Biochemist: The target is 2-keto-4-pentenoate hydratase from Bradyrhizobium: MCHISACRHLCLRQCSPIPEVEYQARLGADLPPRAEPYTVQEVGDAVASLHPGIELAECRFVHDAAFPPMPAILADGAGSGSIVLGEAIADWRSRDIANQDVVLNCNGALRRRGSAAEAIDHPLVPLTWLANELSRTGIGLRAGQTVSTGTLTGMLRPKAGETYVADFGPLGNVSATYA

The starting antibody Fv, numbered sequentially along each chain, is: VH: QVQLVQSGAEVKKPGSSVKVSCKASGYIFKLHALHWVRQAPGQGLEWIGYIIAAFGTTEYNQKFKDKATITADESTNTAYMELSSLRSEDTAVYYCARLDDGGRYWGQGTLVTVSS VL: DIQMTQSPSTLSASVGDRVTITCSASSSNNYIHWYQQKPGKAPKLLIYTVSNLASGVPARFSGSGSGTEFTLTISSLQPDDFATYYCHQSYKYPLTFGQGTKVEVK

Here is the predicted structure of the unmutated complex.
């Protein structure tokens, strides 16, 4: 583990993008700053589509006592070219998203598993938290943004040549290959 | 910490209806599908359907779509299943379940007996 | 619909025996779970997603398999293990269960 303040550049050189298997939420309506907290219902109504995804998380921030809060990390992933986005989950509001087991295979072999229920409760939970954090800071969320809702399978260190397939069962799949 | 507590046993006459309740606690009820599963005496388990209260969406096993109606009340964190036009073959224990990671949380079951 | 077929339907065994129960799925998937059920009780999860031991379940239980063939194994049967066992698939609706395997005292 790198010491953040002393080895900032070394950590960036030694960090490989971490494959984070997660749901990605694309907003179809604005969630601007406001005085009343957003409810999970209101945030859910603002989501146009939900997607399986692999975020190739980079160490883009200095890890020190002032490490950025979770909203900044989630928002950074929304505009990144480091996201592999699967097809929109058909009828996502009618699907038992939380209960869906997700399996991460590496070169055909099971490496990890997870579910929203275990990691984040439901994708709307961290999204609602983010909407309220950004409302409090005066930033808000906007239609068209894609938001990462948190890793389902934890973090692992990839190696060159590995192919990861995130299998969301009937909800779809996505894959990424490390060169 | 997750708990699912069901209403008590019911004895019904053929042709009537029954409404079984399942009160949830320890989690965000409206975001998680609440499933119903039945088990006839001496038989295996049959999935009936689920509801996601936040969106009012339901999914039913085709076998039960004309027998069962699943609803929910978000204000009381309670799911309901109504069985209509009861017949003796509807005699079973009815479970509610949250099928997180393959069915981790189950209610205690509600015996519905239809006496002819 | 994915049919789940268990074998055997009934198994007579003694304490200390190695017990193996098999489950065949009519189409390939890796979303297979195993439950234990005792009379008058709700099902209890033992194994999820083929081979993962559920919290609080003794290590003598294990799951294996792939594709369409899956196995629940009890390495050394204990008195508490006499029960009915069900496999379950959560890949495709309608969700389905095997017909059950009753493990009873020899």
């Amino acid at each position: 583990m790198c010491h953040i303040s002393a080895c900032r550049h070394l950590c960036l050189r030694q960090c490989s993008p971490i494959p984070e298997v997660e749901y990605q939420a694309r907003l179809g309506a604005d969630l601007p700053p406001r005085a009343e907290p957003y409810t999970v219902q209101e945030v859910g109504d603002a989501v146009a589509s939900l997607h399986p995804g692999i975020e190739l998380a980079e160490c883009r921030f200095v890890h020190d006592a002032a490490f950025p809060p979770m909203p900044a990390i989630l928002a950074d992933g929304a505009g990144s070219g480091s996201i592999v986005l699967g097809e929109a989950i058909a009828d996502w509001r009618s699907r038992d998203i939380a209960n869906q087991d997700v399996v991460l295979n590496c070169n055909g072999a099971l490496r990890r598993r997870g579910s929203a229920a275990e990691a984040i409760d439901h994708p709307l939970v961290p999204l609602t938290w983010l909407a309220n954090e950004l409302s409090r800071t005066g930033i808000g969320l906007r239609a068209g943004q894609t938001v990462s809702t948190g890793t389902l399978t934890g973090m692992l260190r990839p190696k060159a040549g590995e192919t990861y397939v995130a299998d969301f069962g009937p909800l779809g799949n996505v894959s990424a290959t490390y060169a | 910490q997750v708990q699912l507590v069901q209403s008590g046993a019911e004895v019904k006459k053929p042709g009537s209806s029954v409404k079984v309740s399942c009160k949830a606690s320890g989690y965000i009820f409206k975001l998680h599908a609440l499933h119903w599963v039945r088990q006839a005496p001496g038989q295996g388990l049959e999935w009936i359907g689920y509801i996601i209260a936040a969106f009012g969406t339901t999914e039913y096993n085709q076998k039960f779509k004309d027998k069962a109606t699943i609803t929910a009340d978000e204000s009381t964190n309670t799911a309901y299943m109504e069985l209509s036009s009861l017949r003796s073959e509807d005699t079973a224990v009815y479970y509610c379940a949250r099928l997180d990671d393959g069915g981790r949380y189950w209610g205690q079951g509600t015996l519905v007996t239809v006496s002819s | 619909d994915i049919q789940m077929t268990q074998s055997p339907s009934t198994l007579s065994a003694s304490v200390g025996d190695r017990v193996t129960i098999t489950c065949s799925a009519s189409s390939s998937n890796n979303y297979i779970h195993w439950y234990q059920q005792k009379p008058g009780k709700a099902p209890k999860l033992l194994i999820y997603t083929v081979s993962n031991l559920a919290s609080g379940v003794p290590a003598r239980f294990s799951g294996s398999g792939s594709g369409t063939e899956f196995t629940l194994t009890i390495s050394s049967l204990q008195p508490d293990d006499f029960a009915t066992y069900y496999c379950h698939q959560s890949y495709k609706y309608p969700l389905t269960f095997g017909q059950g395997t009753k493990v009873e005292v020899k």

Structural biologist: Every structure and binding effect here is a computer prediction, not a measurement.

Biochemist: The first step puts proline in place of heavy Ile28 and valine in place of heavy Phe55. What happens?

Structural biologist: Ile28, in CDR-H1, grazes target Asp121 and Val125, while Phe55, in CDR-H2, rests against Trp92, Arg93 and Leu124. The variant is predicted to bind far worse, with no reliable placement. Valine may be too small to replace the ring, though proline could also contribute.

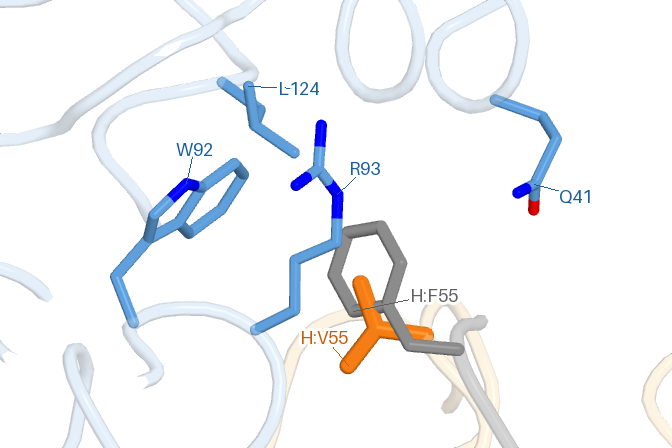
Valine (orange) in place of heavy Phe55 (gray), overlaid on the earlier pose, with target Gln41, Trp92, Arg93 and Leu124 in blue. Only one of the repeated predictions is pictured each time, with dashes for its possible hydrogen bonds; a bond that most other predictions lack is treated as absent in the text.

Biochemist: What about leucine in place of heavy Phe55, with valine in place of heavy Leu99?

Structural biologist: Phe55 has those same partners, and Leu99, in CDR-H3, only brushes target Asn99. Predicted binding is far worse, and no convincing complex emerges. I suspect the lost ring, since Leu99 touches so little.

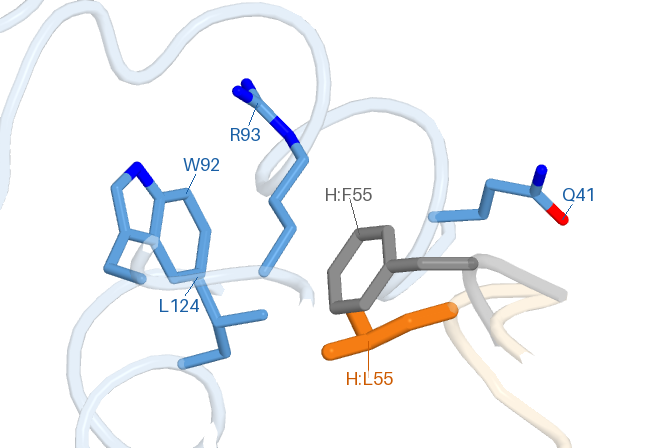
Leucine in place of heavy Phe55, with target Gln41, Trp92, Arg93 and Leu124.

Biochemist: And lysine in place of heavy Ile52, with glutamine in place of light Tyr48?

Structural biologist: Ile52, in CDR-H2, lies against target Ser94 and Arg95, and the framework's Tyr48 against Arg113. This pair is predicted to bind far worse, leaving the pose uncertain. Lysine brings positive charge toward an arginine and glutamine removes an aromatic surface, so either could be responsible.

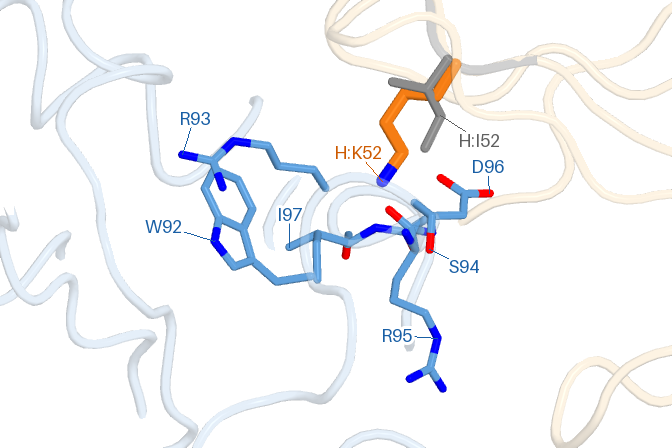
Lysine in place of heavy Ile52, overlaid on the earlier pose, with target residues Trp92 through Ile97.

Biochemist: Next comes serine in place of light Asn52 and arginine in place of light Ser90.

Structural biologist: Asn52, in CDR-L2, skims target Arg113, and Ser90, in CDR-L3, has no lasting contact. The variant is predicted to bind better and becomes the best design so far. Arg90 forms a hydrogen bond with target Asn99 and a salt bridge with Asp101. Ser52 still skims Arg113, and light Tyr31 loses its bond to the target's Gly169 backbone. The new charge pair is the likeliest benefit, although neither mutation is tested alone.

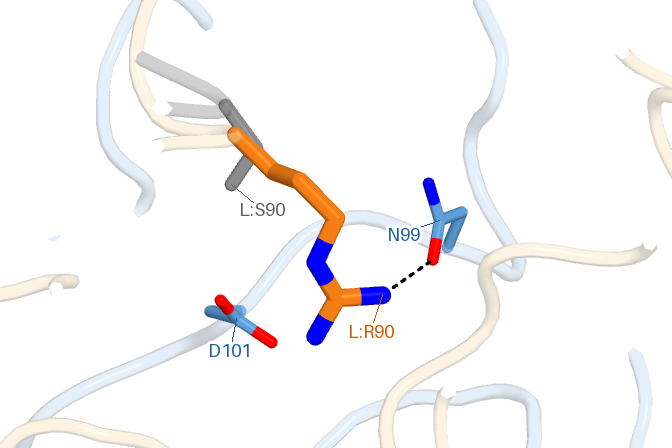
Arginine in place of light Ser90, with target Asn99 and Asp101.

Biochemist: Building on that, how about glutamate in place of heavy Ala54 and asparagine in place of light Tyr31?

Structural biologist: Ala54, in CDR-H2, just reaches target Gln41. Tyr31, in CDR-L1, covers target Asp101 and Val103 and hydrogen-bonds to Asp167. Modelled binding turns far worse, without a dependable pose. Asparagine may be too short for those contacts, or glutamate's charge may be unwelcome.

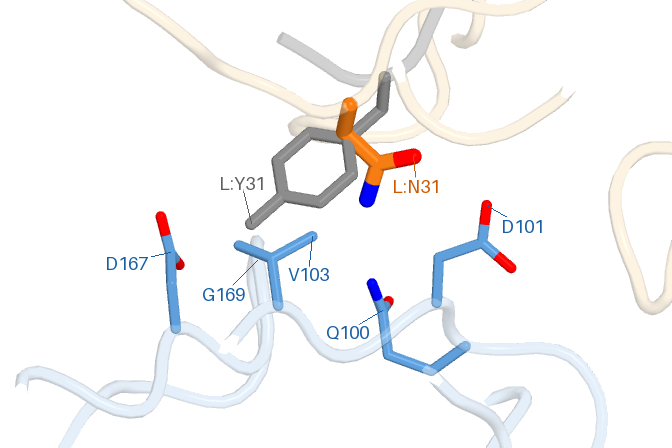
Asparagine in place of light Tyr31, with target Gln100, Asp101, Val103, Asp167 and Gly169.

Biochemist: What of glycine in place of heavy Phe55 and isoleucine in place of heavy Asp101?

Structural biologist: Phe55 occupies the patch around target Trp92. Heavy Asp101, in CDR-H3, sits near two like charges, the target's own Asp101 and Glu118. The result is predicted to bind far worse and cannot be placed confidently. Losing the ring could swamp any relief from repulsion, and isoleucine offers those acids no hydrogen bond.

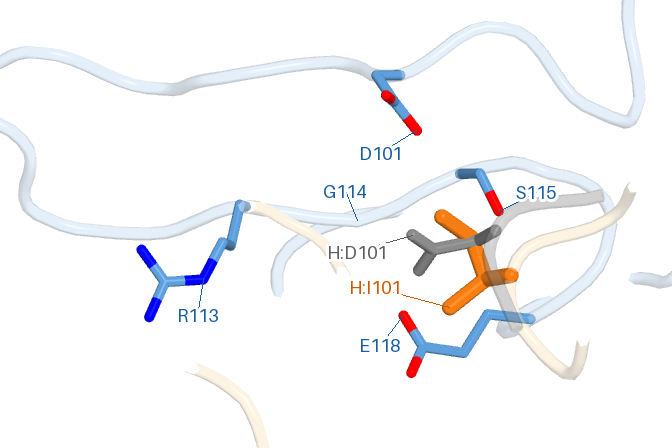
Isoleucine in place of heavy Asp101, with target Asp101, Arg113, Gly114, Ser115 and Glu118.

Biochemist: And asparagine in place of heavy Ile52, alone?

Structural biologist: Ile52 leans on target Ser94 and Arg95. This single mutation is predicted to bind far worse, with no trustworthy pose. Although that target loop is polar, it apparently needs a nonpolar side chain against it.

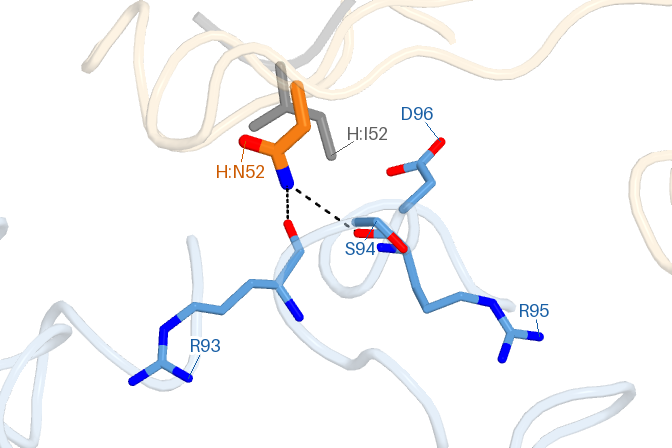
Asparagine in place of heavy Ile52, with target Arg93, Ser94, Arg95 and Asp96.

Biochemist: How does proline in place of heavy Ile52 fare, with methionine in place of light Thr49?

Structural biologist: Ile52 meets the same loop, while Thr49, in CDR-L2, touches and hydrogen-bonds to target Arg113. Binding is predicted to be far worse, and the docking is unresolved. Proline may distort CDR-H2, and methionine lacks threonine's hydroxyl; I can't separate the two.

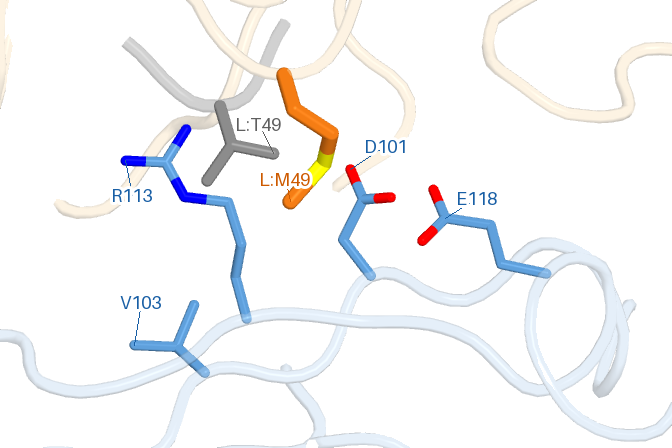
Methionine in place of light Thr49, with target Asp101, Val103, Arg113 and Glu118.

Biochemist: What about phenylalanine in place of heavy Tyr50?

Structural biologist: Tyr50, in CDR-H2, hydrogen-bonds to the backbone of target Ser94. Predicted binding is about the same, so tyrosine stays. Phenylalanine hardly reaches Ser94, but heavy Ile28 now contacts target Asp121, heavy Ala33's backbone bonds to Asp96, and heavy Arg98 bonds to Asn99. The hydroxyl seems dispensable.

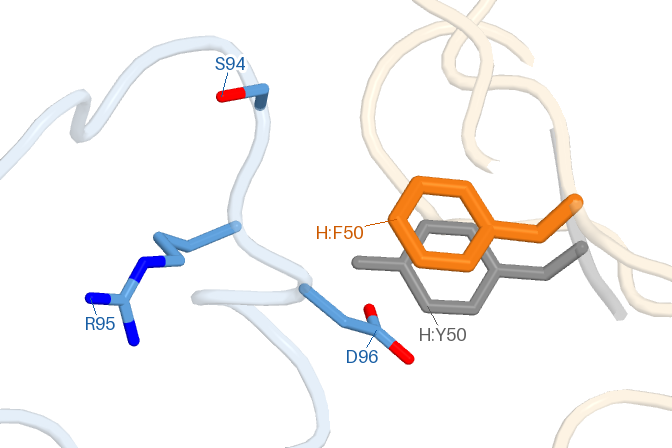
Phenylalanine in place of heavy Tyr50, with target Ser94, Arg95 and Asp96.

Biochemist: And leucine in place of heavy Phe55, by itself?

Structural biologist: The ring sits against target Trp92, Arg93 and Leu124. With leucine, the design is predicted to bind far worse and finds no credible pose. This mutation therefore suffices to explain the earlier result with valine in place of heavy Leu99. Hydrophobicity alone seems insufficient; the patch probably wants a broad, flat ring.

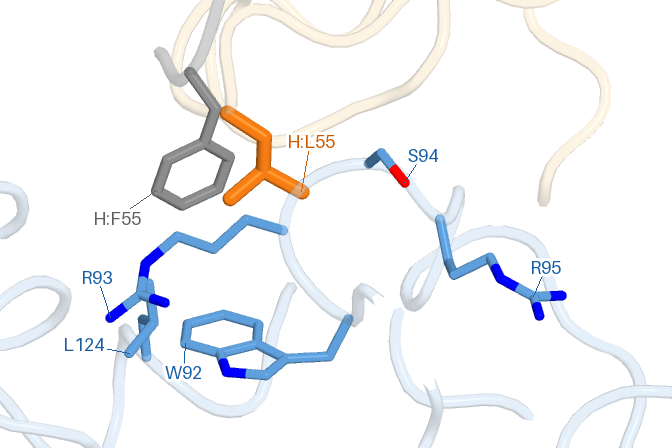
Leucine in place of heavy Phe55, overlaid on the earlier pose, with target Trp92, Arg93, Ser94, Arg95 and Leu124.

Biochemist: Now glutamate in place of heavy Ala33, and histidine in place of heavy Asp101?

Structural biologist: Ala33, in CDR-H1, nestles against target Asp96, and heavy Asp101 faces target Asp101 and Glu118. Together they are predicted to bind far worse, with the placement in doubt. Glutamate would crowd and repel Asp96, so histidine is not necessarily at fault.

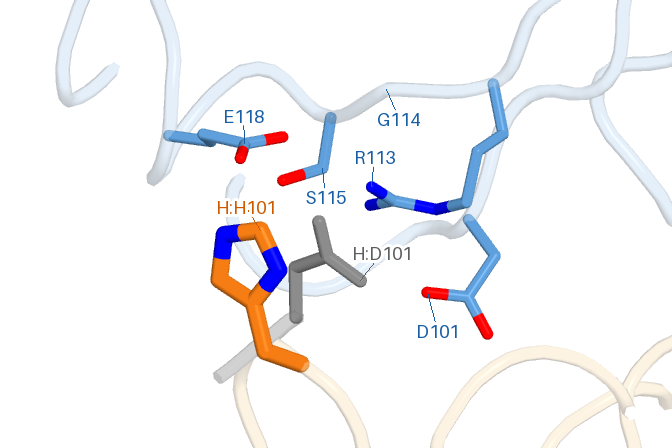
Histidine in place of heavy Asp101, overlaid on the earlier pose, with target Asp101, Arg113, Gly114, Ser115 and Glu118.

Biochemist: What does serine in place of heavy Asp100 do?

Structural biologist: This CDR-H3 aspartate touches target Ala117 and bonds through its backbone to Asn99, but lies near the like-charged Asp96. Serine is predicted to bind better, and is carried forward. It rests on target Asn99, which gains a hydrogen bond from heavy Arg98, while light Tyr91 loses contact with target Pro170. Removing the repulsion probably explains the gain.

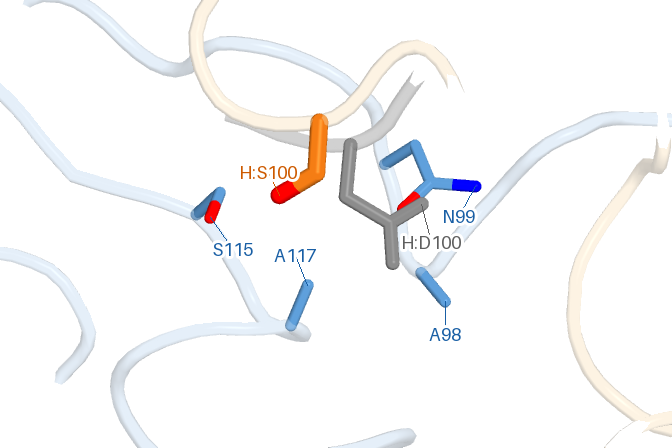
Serine in place of heavy Asp100, with target Ala98, Asn99, Ser115 and Ala117.

Biochemist: Then leucine in place of heavy Ala54, with serine in place of heavy Asp101?

Structural biologist: Ala54's backbone bonds to target Gln41, and heavy Asp101 still faces two acids. The pair is predicted to bind better, giving a new best design so far. Leu54 keeps that bond and also packs against Gln41, while heavy Phe55 gains contact with target Gly44. Ser101 hydrogen-bonds to target Asp101 and Glu118, plausibly turning repulsion into attraction. Either mutation, or both, could account for the improvement.

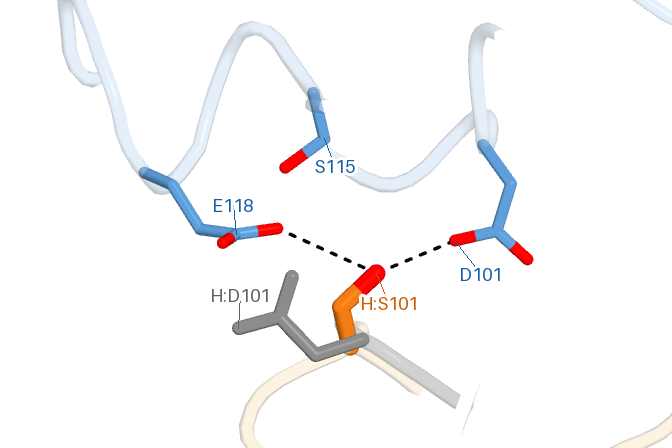
Serine in place of heavy Asp101, with target Asp101, Ser115 and Glu118.

Biochemist: How about threonine in place of both heavy Ile52 and heavy Ser100?

Structural biologist: Ile52 presses on target Ser94 and Arg95, and Ser100 on Asn99. This variant is predicted to bind worse. Thr100 keeps its contact, but Thr52 only grazes target Arg93 and Arg95. Light Tyr31 gains packing against target Asp167 and loses a bond to Asn105. The smaller, more polar residue at 52 is the likelier cause.

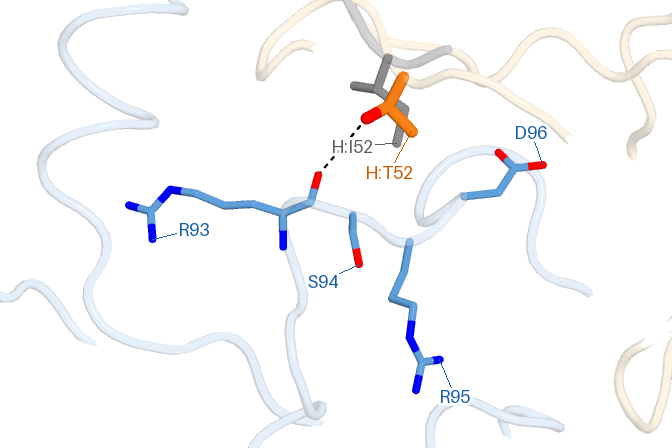
Threonine in place of heavy Ile52, with target Arg93, Ser94, Arg95 and Asp96.

Biochemist: And arginine in place of light Tyr31?

Structural biologist: Tyr31 now lies on target Val103 and hydrogen-bonds to Asn105 and Asp167. Predicted binding is essentially unchanged, so tyrosine remains. Arginine contacts target Asp101 and Val103, and makes a salt bridge and a backbone hydrogen bond with Asp167. These seem to replace tyrosine's contribution without exceeding it.

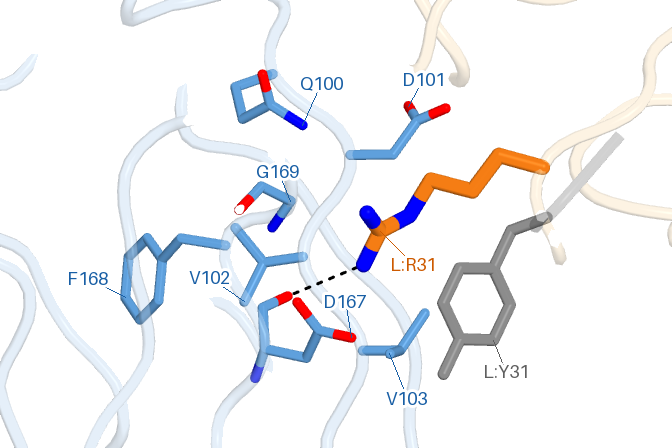
Arginine in place of light Tyr31, with target Gln100 through Val103 and Asp167 through Gly169.

Biochemist: What about asparagine in place of heavy Tyr50?

Structural biologist: Tyr50 bonds to the target's Ser94 backbone and touches Asp96. The variant is predicted to bind about as well, and is not kept. Asparagine holds no steady contact, while light Tyr91 regains target Pro170. The ring, like its hydroxyl, appears to be optional.

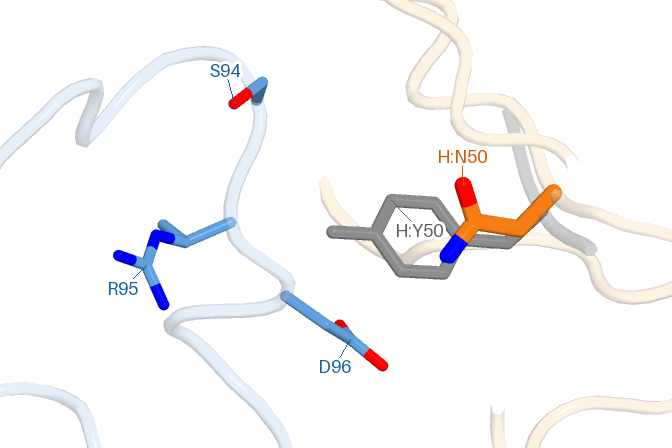
Asparagine in place of heavy Tyr50, with target Ser94, Arg95 and Asp96.

Biochemist: Which design is best overall?

Structural biologist: The one carrying heavy Leu54, Ser100 and Ser101 with light Ser52 and Arg90. It has a confidently modelled interface and is predicted to bind far better than the start: VH: QVQLVQSGAEVKKPGSSVKVSCKASGYIFKLHALHWVRQAPGQGLEWIGYIIALFGTTEYNQKFKDKATITADESTNTAYMELSSLRSEDTAVYYCARLSSGGRYWGQGTLVTVSS VL: DIQMTQSPSTLSASVGDRVTITCSASSSNNYIHWYQQKPGKAPKLLIYTVSSLASGVPARFSGSGSGTEFTLTISSLQPDDFATYYCHQRYKYPLTFGQGTKVEVK

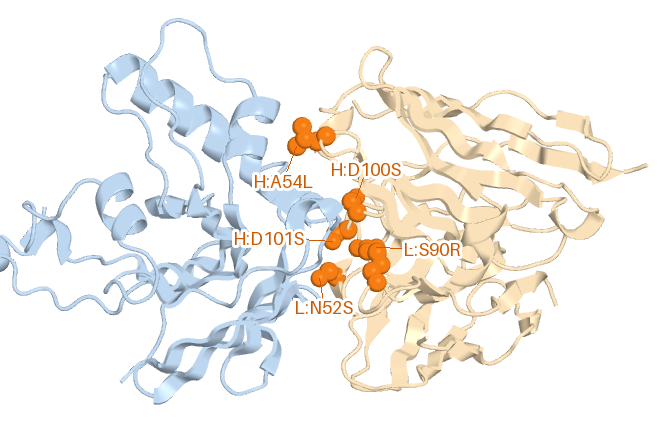
The final complex, with the target pale blue, the binder pale orange and the side chains that differ from the start as orange spheres.

Biochemist: So what does this target want from a binder?

Structural biologist: The predictions favor an aromatic ring at heavy 55 against target Trp92 and Arg93, and isoleucine at heavy 52 against Ser94 and Arg95. Near the target's Asp96, Asp101 and Glu118, they favor small, neutral serines at heavy 100 and 101, and arginine at light 90. Leucine at heavy 54 fits against target Gln41, although it, Ser101 and Arg90 are each supported only in pairs.

Heavy His32 and His35 hydrogen-bond to target Asp121 and Asp96, and light residues 48, 49, 51 and 52 gather around Arg113, but their individual importance is untested. Light 31 accepts tyrosine or arginine, both long enough to reach target Asp167, and heavy 50 is tolerant. The predictions argue against shrinking heavy Phe55, making heavy Ile52 polar, or setting acids opposite the target's acids.